The target was a gamma-glutamylcyclotransferase family protein from Eubacteriales: MSMVFVYGTLMKGYENHRYYLAQAEYLGKGEIEGYALYAVSSFPGIVPEKGEKVKGELYRVDSDTLVELDILEGEGSLYLRKMVKVTMDQKTVEAWVYIWNGETRGKKKINYDDQPWKG

The starting binder was a nanobody, numbered sequentially along its chain: ELQLVESGGGLVQAGGSLTVSCAASGSTRGLPLMGWSRQAPGKERELVAEITRNGLAKYADTVKGRFTISRDNAKNTLYLQMNSLKPEDTAMYYCAAIRKFALLEEPIYYWGQGTQVTVSG

Computed backbone of the complex, before any changes:
């Protein structure tokens, strides 16, 4: 079992949640520091950026689900999966997150007050 | 390459039961959704049932309560148990799977060759 922090189309109510996370254990809302959220296409991406934060959701997933997420996200090319610290209400946990591996020039940054990503 | 091969179709009397199976082989990873569709002569193909990798099933209203979809991920096999069969269930039944990639707007669909189910009476 692994923990995964999601901030885009995998969040509850968005198109990929049903396929991958509908029966995964939802652990709650959280955020990560040191990353900025961009609308990189019809879907979002995050990149390292000091002083920025990203709101999202935390899930516990089995190893087969993690493999399926890697395929969806084009891990190693479109996104890079990395371990980060997620801040939840009263605790910090380590989780996997998918970090955008493409350009952000010309893409809209989504400021913290406009988060979580709304589609 | 992903291949989907259906089996288990046949002739069954109205009120009877039948299980059809779909064996997936080749590139079987990354199948978040599998399902069954059917096509009767002169009609459009329609979704019958679908199931996610983690077991969340959906059914067409015409088969709810009579059909059960299940998926054995270890064997890469999809099943459709059909009970209380009616002549209206007569159709070619197709196994389907999708792959999703974040870069693509639409999933990639894969179809089997189909297995015929004929309900008499």
């Amino acid at each position: 079992m692994s923990m995964v922090f999601v901030y885009g189309t995998l969040m509850k109510g968005y198109e990929n949640h049903r396929y991958y996370l509908a029966q995964a254990e939802y652990l709650g809302k959280g955020e990560i520091e040191g990353y900025a959220l961009y609308a990189v296409s019809s879907f979002p991406g995050i990149v390292p950026e000091k002083g920025e934060k990203v709101k999202g959701e935390l899930y516990r997933v089995d190893s087969d689900t993690l493999v399926e997420l890697d395929i969806l996200e084009g891990e190693g090319s479109l996104y890079l999966r990395k371990m980060v610290k997620v801040t939840m209400d009263q605790k910090t946990v380590e989780a996997w997150v998918y970090i955008w591996n493409g350009e952000t020039r010309g893409k809209k940054k989504i400021n913290y007050d406009d988060q979580p990503w709304k589609g | 390459e992903l291949q989907l091969v259906e089996s288990g179709g046949g002739l069954v009397q109205a009120g009877g039961s039948l299980t059809v199976s779909c064996a997936a082989s080749g590139s079987t990873r990354g199948l978040p959704l599998m399902g069954w569709s059917r096509q009767a002569p002169g009609k459009e193909r329609e979704l019958v049932a679908e199931i996610t990798r983690n077991g969340l099933a959906k059914y067409a209203d015409t088969v709810k309560g009579r059909f059960t979809i299940s998926r054995d991920n270890a064997k890469n096999t999809l099943y459709l148990q059909m009970n209380s069969l009616k002549p209206e269930d007569t159709a070619m039944y197709y196994c389907a799977a999708i792959r999703k990639f974040a870069l693509l707007e639409e999933p990639i669909y894969y179809w089997g060759q189909g297995t015929q189910v004929t309900v008499s009476g």

Nothing was measured in the laboratory, and every structure and effect described here was a computational prediction.

The first variant took the starting binder as its template, the best design so far, and changed Thr52 to Met in CDR2 and Lys100 to Asn in CDR3. Thr52 grazed target Arg18 and Tyr19, while Lys100 formed a salt bridge with target Glu15, hydrogen-bonded to Asn16 and lay against Tyr19. The predicted effect on binding was a large reduction. No reliable pose emerged, so crowding at position 52 could not be separated from the loss of the lysine's contacts.

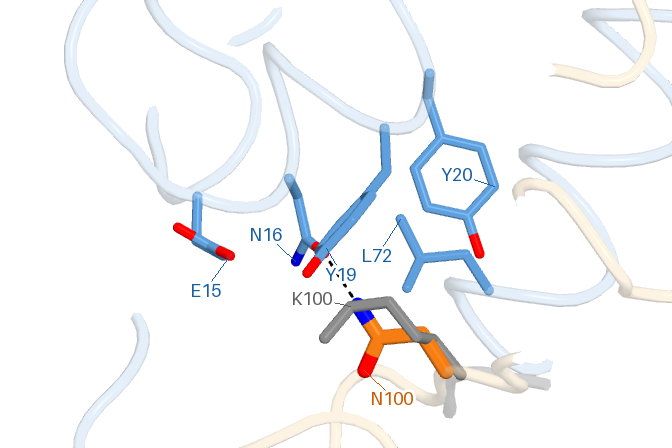
Lys100 to Asn, with the old side chain gray, the new one orange, and target residues including Glu15, Asn16 and Tyr19 blue. Dashes in these pictures mark polar contacts in a single prediction; only those that persist from model to model count as bonds in the text.

Leu31 to His in CDR1 was paired with Glu50 to Tyr in CDR2. The Leu31 backbone hydrogen-bonded to target Glu68, and Glu50 formed a salt bridge with target Arg18. Predicted binding deteriorated sharply, and the binder could not be placed with confidence. Tyrosine cannot offset the arginine's charge, which may have contributed.

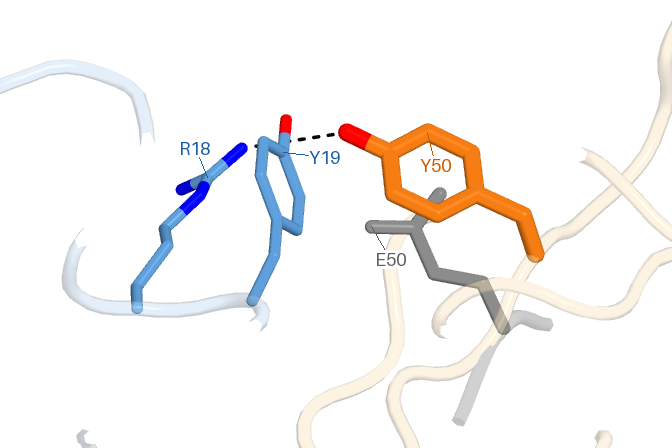
Glu50 to Tyr beside target Arg18 and Tyr19.

Leu31 to His was next combined with Asn54 to Ser in CDR2, where the asparagine hydrogen-bonded to the backbone of target Tyr20. Once both were in the sequence, expected affinity was lower. His31 only brushed target Glu68, and Ser54 rested against target Gln23. The hydrogen bond from binder Gly30 to target Glu68 and the salt bridge from binder Glu50 to target Arg18 also disappeared, suggesting a wider shift of the interface.

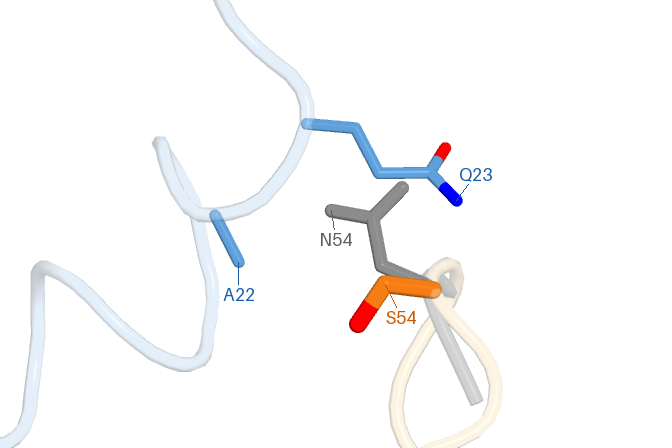
Asn54 to Ser beside target Ala22 and Gln23.

Glu50 to Arg and Leu56 to Gln altered two CDR2 residues, the first paired with target Arg18 and the second bonded through its backbone to target Gln23. In this variant, the binder's modelled hold was much weaker, with no dependable pose. Placing one arginine opposite another plausibly turned attraction into repulsion.

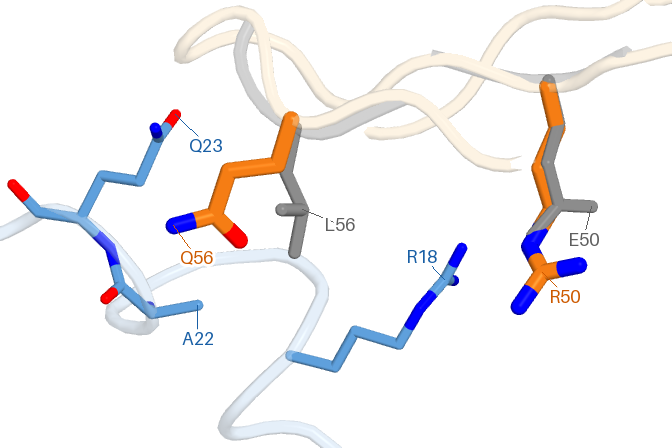
Leu56 to Gln and Glu50 to Arg with target Arg18, Ala22 and Gln23.

Leu33 to Trp in CDR1 and Ile98 to Phe in CDR3 both lay by target Tyr19, which the leucine packed against and the isoleucine just reached. Put simply, the pair was predicted to make the binder stick far less tightly. The complex was poorly defined, perhaps because two added aromatic side chains could not fit around the tyrosine.

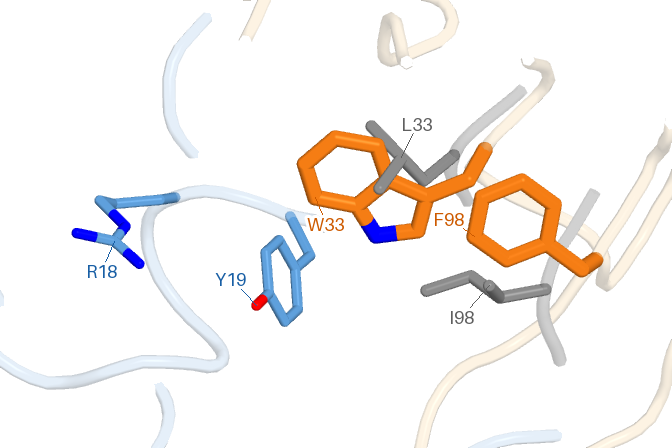
Leu33 to Trp and Ile98 to Phe with target Arg18 and Tyr19.

Gly55 to Tyr in CDR2 came with Glu105 to Asn in CDR3. Gly55 lightly touched target Gln23, whereas Glu105 had no consistent partner. Judged against the template, the changes conferred greatly diminished predicted binding and left the pose uncertain. A bulky residue may have distorted a loop that relied on glycine's flexibility.

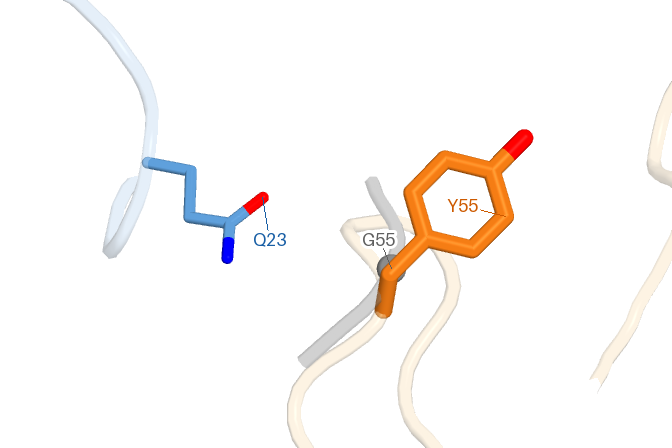
Gly55 to Tyr beside target Gln23.

Arg29 to Tyr in CDR1 and Thr52 to Phe replaced residues with marginal contacts, the former to target Val67, Glu68 and Ile71 and the latter to target Arg18 and Tyr19. The computed effect on binding was a large reduction, and no trustworthy arrangement was found. This second enlargement of Thr52 hinted at limited room there, although losing a positive charge near target Glu68 could also have mattered.

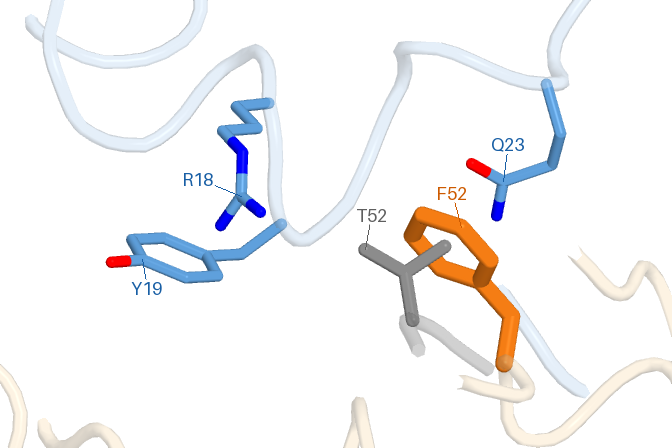
Thr52 to Phe among target Arg18, Tyr19 and Gln23.

Glu50 to Ala, Thr52 to Leu and Lys100 to Leu together replaced the salt-bridge partners of target Arg18 and Glu15 and the small residue beside target Tyr19. Modelled binding deteriorated severely, and no new contacts could be assigned. The result fitted a need for an acid at position 50 and a small side chain at 52, without isolating either.

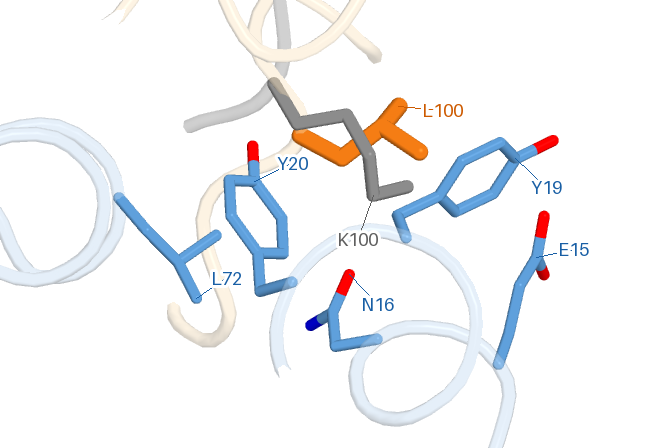
Lys100 to Leu near target Glu15, Asn16, Tyr19 and Leu72.

Asn54 to Leu replaced the residue bonded to the backbone of target Tyr20, and Phe101 to Leu replaced a CDR3 ring that skimmed target Ile71 and Leu72. With both in place, predicted affinity was essentially unchanged, and the template was retained. Leu54 packed against target Gln23 and made a backbone hydrogen bond to it, while Leu101 met target Ile71. Gains elsewhere, including a salt bridge from binder Arg29 to target Asp64, may have balanced contacts lost at target Glu68.

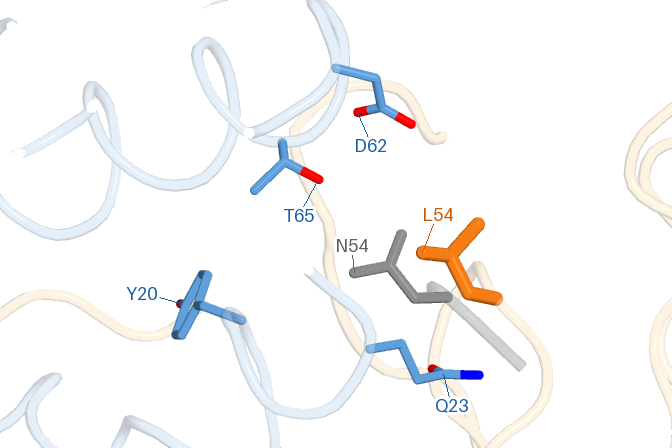
Asn54 to Leu with target Tyr20, Gln23, Asp62 and Thr65.

Gly30 to Trp in CDR1 and Ala102 to Ile in CDR3 enlarged residues that bonded through their backbones, to target Glu68 and Leu72 respectively. The binder's predicted hold in this variant was weaker. Trp30 lay against target Val67 and Ile71 but lacked the Glu68 bond. Ile102 kept its backbone bond and packed among target Thr9, Phe43, Leu72 and Glu73, making position 30 the likelier source of the loss.

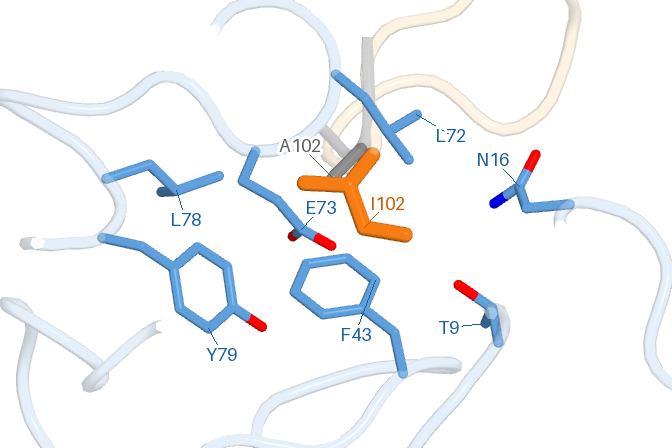
Ala102 to Ile among target Thr9, Phe43, Leu72 and Glu73.

Asn54 to Gly, Lys100 to Ile and Ala102 to Met were introduced together. The old residues supplied, respectively, the bond to target Tyr20, the contacts with target Glu15, Asn16 and Tyr19, and the backbone bond to target Leu72. In short, the binder was predicted to stick more tightly, and this variant became the template. The Gly54 backbone bonded to target Gln23, and Ile100 packed against target Tyr19 and Leu72. Met102 kept the backbone bond while reaching target Thr9, Phe43, Leu72 and Leu78. Added hydrophobic packing may have outweighed the lost salt bridge, though no single change could be credited.

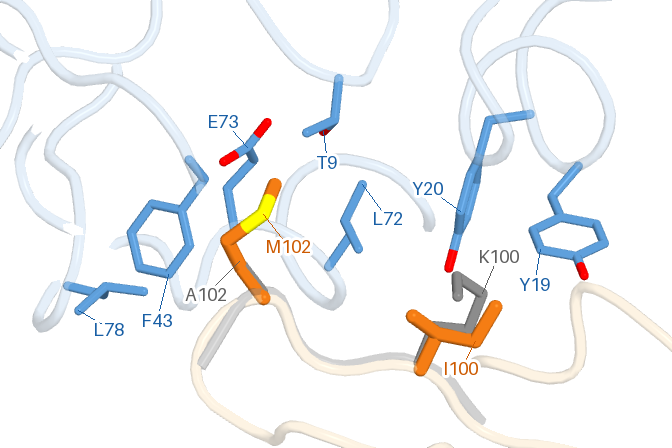
Ala102 to Met and Lys100 to Ile with target Tyr19, Phe43, Leu72 and Leu78.

Gly30 to Gln and Phe101 to Ile were made on this template, in which the glycine bonded to target Glu68 and the phenylalanine rested on target Ile71. Relative to it, they conferred much poorer computed binding, with no well-defined pose. Since an aliphatic residue had been tolerated at position 101, suspicion fell mainly on the loss of glycine.

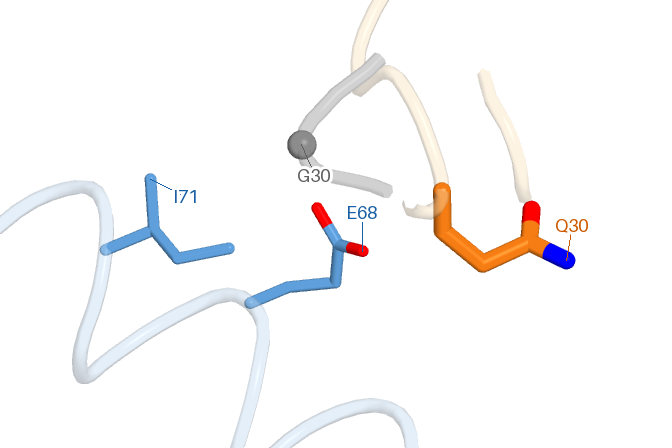
Gly30 to Gln beside target Glu68 and Ile71.

Lys58 to Glu in CDR2 was combined with Ile98 to Met. Lys58 lay against target Arg18, bringing two positive charges together, and Ile98 had no persistent contact. The predicted effect on binding was a large improvement, and both changes were carried forward. Glu58 formed a salt bridge with target Arg18, Met98 reached target Tyr19, and binder Arg29 gained contacts with target Asp64 and Ile71. Turning repulsion into attraction was a likely reason, although the flexible methionine's fit against the ring may have shared in the gain.

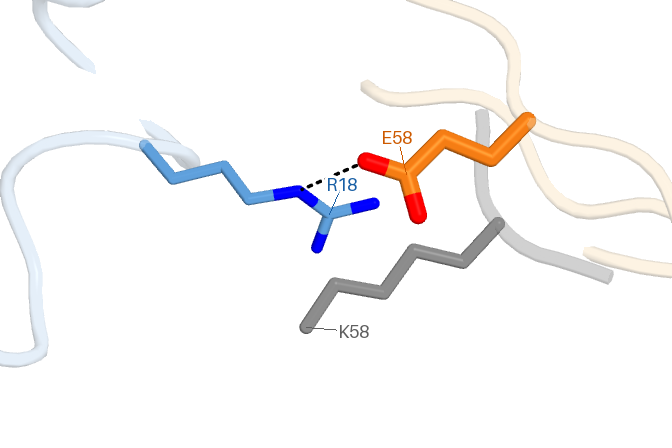
Lys58 to Glu beside target Arg18.

Leu33 to Arg and Gly54 to Ile replaced one residue packed against target Tyr19 and another bonded through its backbone to target Gln23. Computed binding deteriorated greatly. Arg33 still lay on target Tyr19 and hydrogen-bonded to it, but Ile54 merely packed against target Gln23, which also lost its bond to binder Leu56. A branched residue may have strained CDR2, and partly burying a charge at position 33 may have added to the cost.

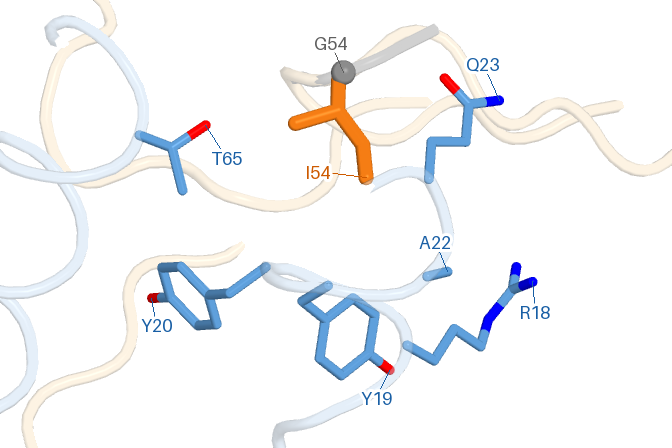
Gly54 to Ile near target Tyr19, Tyr20 and Gln23.

Gly30 to Arg and Phe101 to Tyr again altered the residues contacting target Glu68 and Ile71. Once they were introduced, expected affinity was far lower. Tyr101 preserved the packing on target Ile71, whereas Arg30 lay against target Asp64 and Glu68 without the backbone bond. Binder Arg29 lost its contacts with target Asp64, Val67 and Glu68, suggesting a disturbance of CDR1 that new polar contacts from binder Arg53 could not offset.

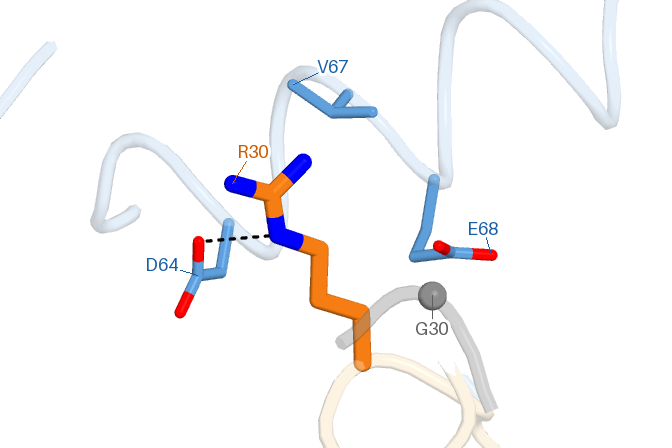
Gly30 to Arg with target Asp64, Val67 and Glu68.

Gly54 to Asn and Met102 to Ala restored two starting residues, where the glycine had bonded to target Gln23 and the methionine had packed among target Phe43, Leu72 and Leu78. The binder's modelled hold was about the same, and the template stood. Asn54 made only glancing contacts, and Ala102 kept just the backbone bond to target Leu72. This suggested that Lys100 to Ile had supplied much of the gain from the earlier triple change, although the background now differed.

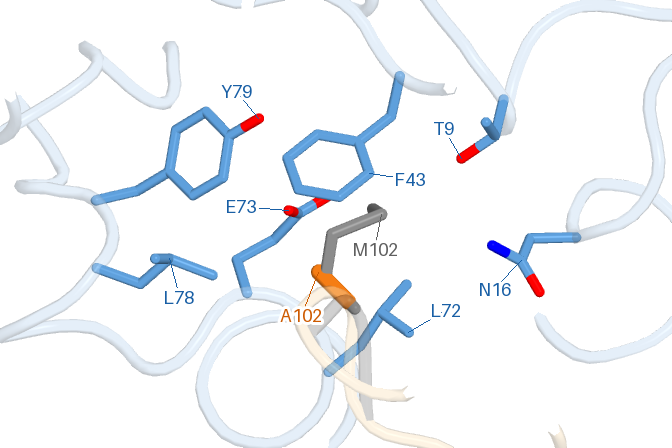
Met102 to Ala among target Phe43, Leu72 and Leu78.

Ile100 to Val and Leu103 to Met were conservative CDR3 changes, at residues packed against target Tyr19 and Leu72 and against target Leu78, respectively. Put simply, the binder was predicted to stick much as before, and neither change was kept. Val100 only grazed the target, while Met103 maintained the contact with target Leu78. These sites appeared to tolerate modest variation among hydrophobic side chains.

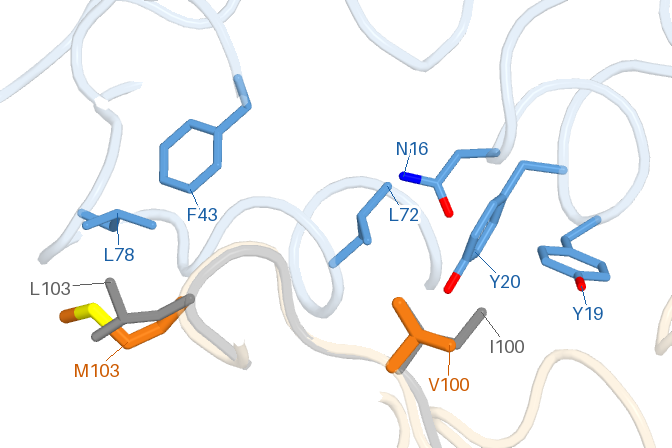
Ile100 to Val and Leu103 to Met with target Tyr19, Leu72 and Leu78.

Gly30 to Ser and Leu31 to Asp both faced target Glu68, which bonded to the glycine's backbone but now scarcely met the leucine. Judged against the template, the pair conferred greatly diminished predicted binding, and the binder's position was unresolved. Even a small side chain may have been unsuitable at position 30, and the aspartate could have repelled the target's glutamate.

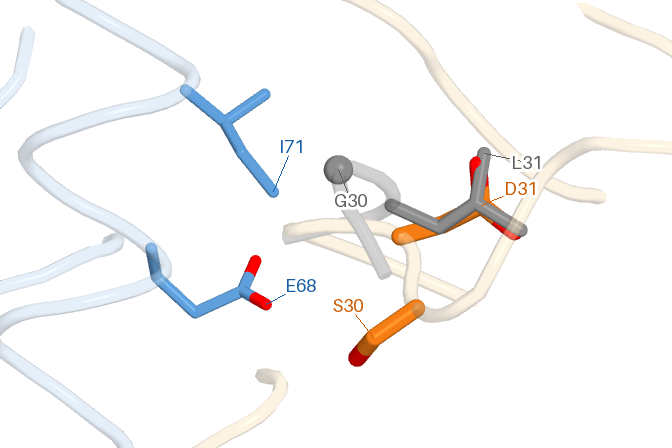
Gly30 to Ser and Leu31 to Asp beside target Glu68 and Ile71.

Phe101 to Ser and Met102 to Arg put polar residues in place of those packed against target Ile71 and against target Phe43, Leu72 and Leu78. The predicted effect on binding was an improvement, and both were adopted. Ser101 hydrogen-bonded to the backbone of target Ile71. Arg102 retained the backbone bond to target Leu72, packed against target Phe43, Glu73 and Tyr79, and added a hydrogen bond to Thr9 and a salt bridge with Glu73. Its long chain and charged tip probably suited this partly aromatic, partly polar site, though its effect was not separated from the serine's.

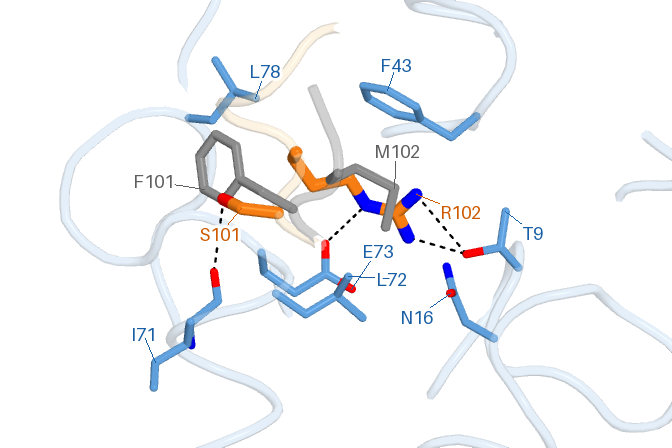
Met102 to Arg and Phe101 to Ser with target Thr9, Phe43, Ile71, Leu72 and Glu73.

This variant was the best overall, with a confidently modelled interface and far better predicted binding than the start. It carried Asn54 to Gly, Lys58 to Glu, Ile98 to Met, Lys100 to Ile, Phe101 to Ser and Ala102 to Arg.

Its sequence was: ELQLVESGGGLVQAGGSLTVSCAASGSTRGLPLMGWSRQAPGKERELVAEITRGGLAEYADTVKGRFTISRDNAKNTLYLQMNSLKPEDTAMYYCAAMRISRLLEEPIYYWGQGTQVTVSG

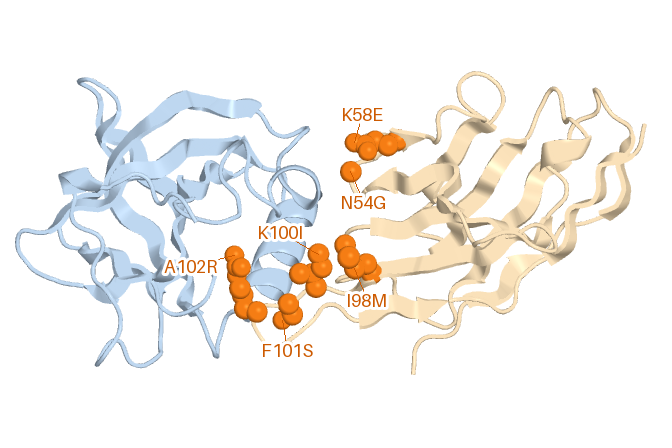
The final complex, with the target pale blue, the binder pale orange and the side chains that differ from the start as orange spheres.

Taken together, the predictions favored a binder that met target Arg18 with acidic residues at positions 50 and 58 and surrounded target Tyr19 with moderately sized nonpolar residues, namely Pro32, Leu33, Met98 and Ile100. At the acidic helix bearing target Asp64 and Glu68, the preferred design used binder Arg29 and Arg53 for salt bridges and Gly30 for a backbone hydrogen bond, while its backbone at positions 54 to 56 engaged target Gln23. In CDR3, position 102 bonded to the backbone of target Leu72 with several different side chains, but fared best as an arginine reaching target Glu73, flanked by Ser101 and a hydrophobic residue at 103 against target Leu78.

The predictions disfavored every variant that replaced binder Gly30, Leu31, Leu33 or Glu50, or that put a bulky residue at position 52 or 55, and they argued against positive charge facing target Arg18. Because the changes always came in groups, these preferences remained inferences, best supported at positions 30, 50 and 52, where several different replacements pointed the same way.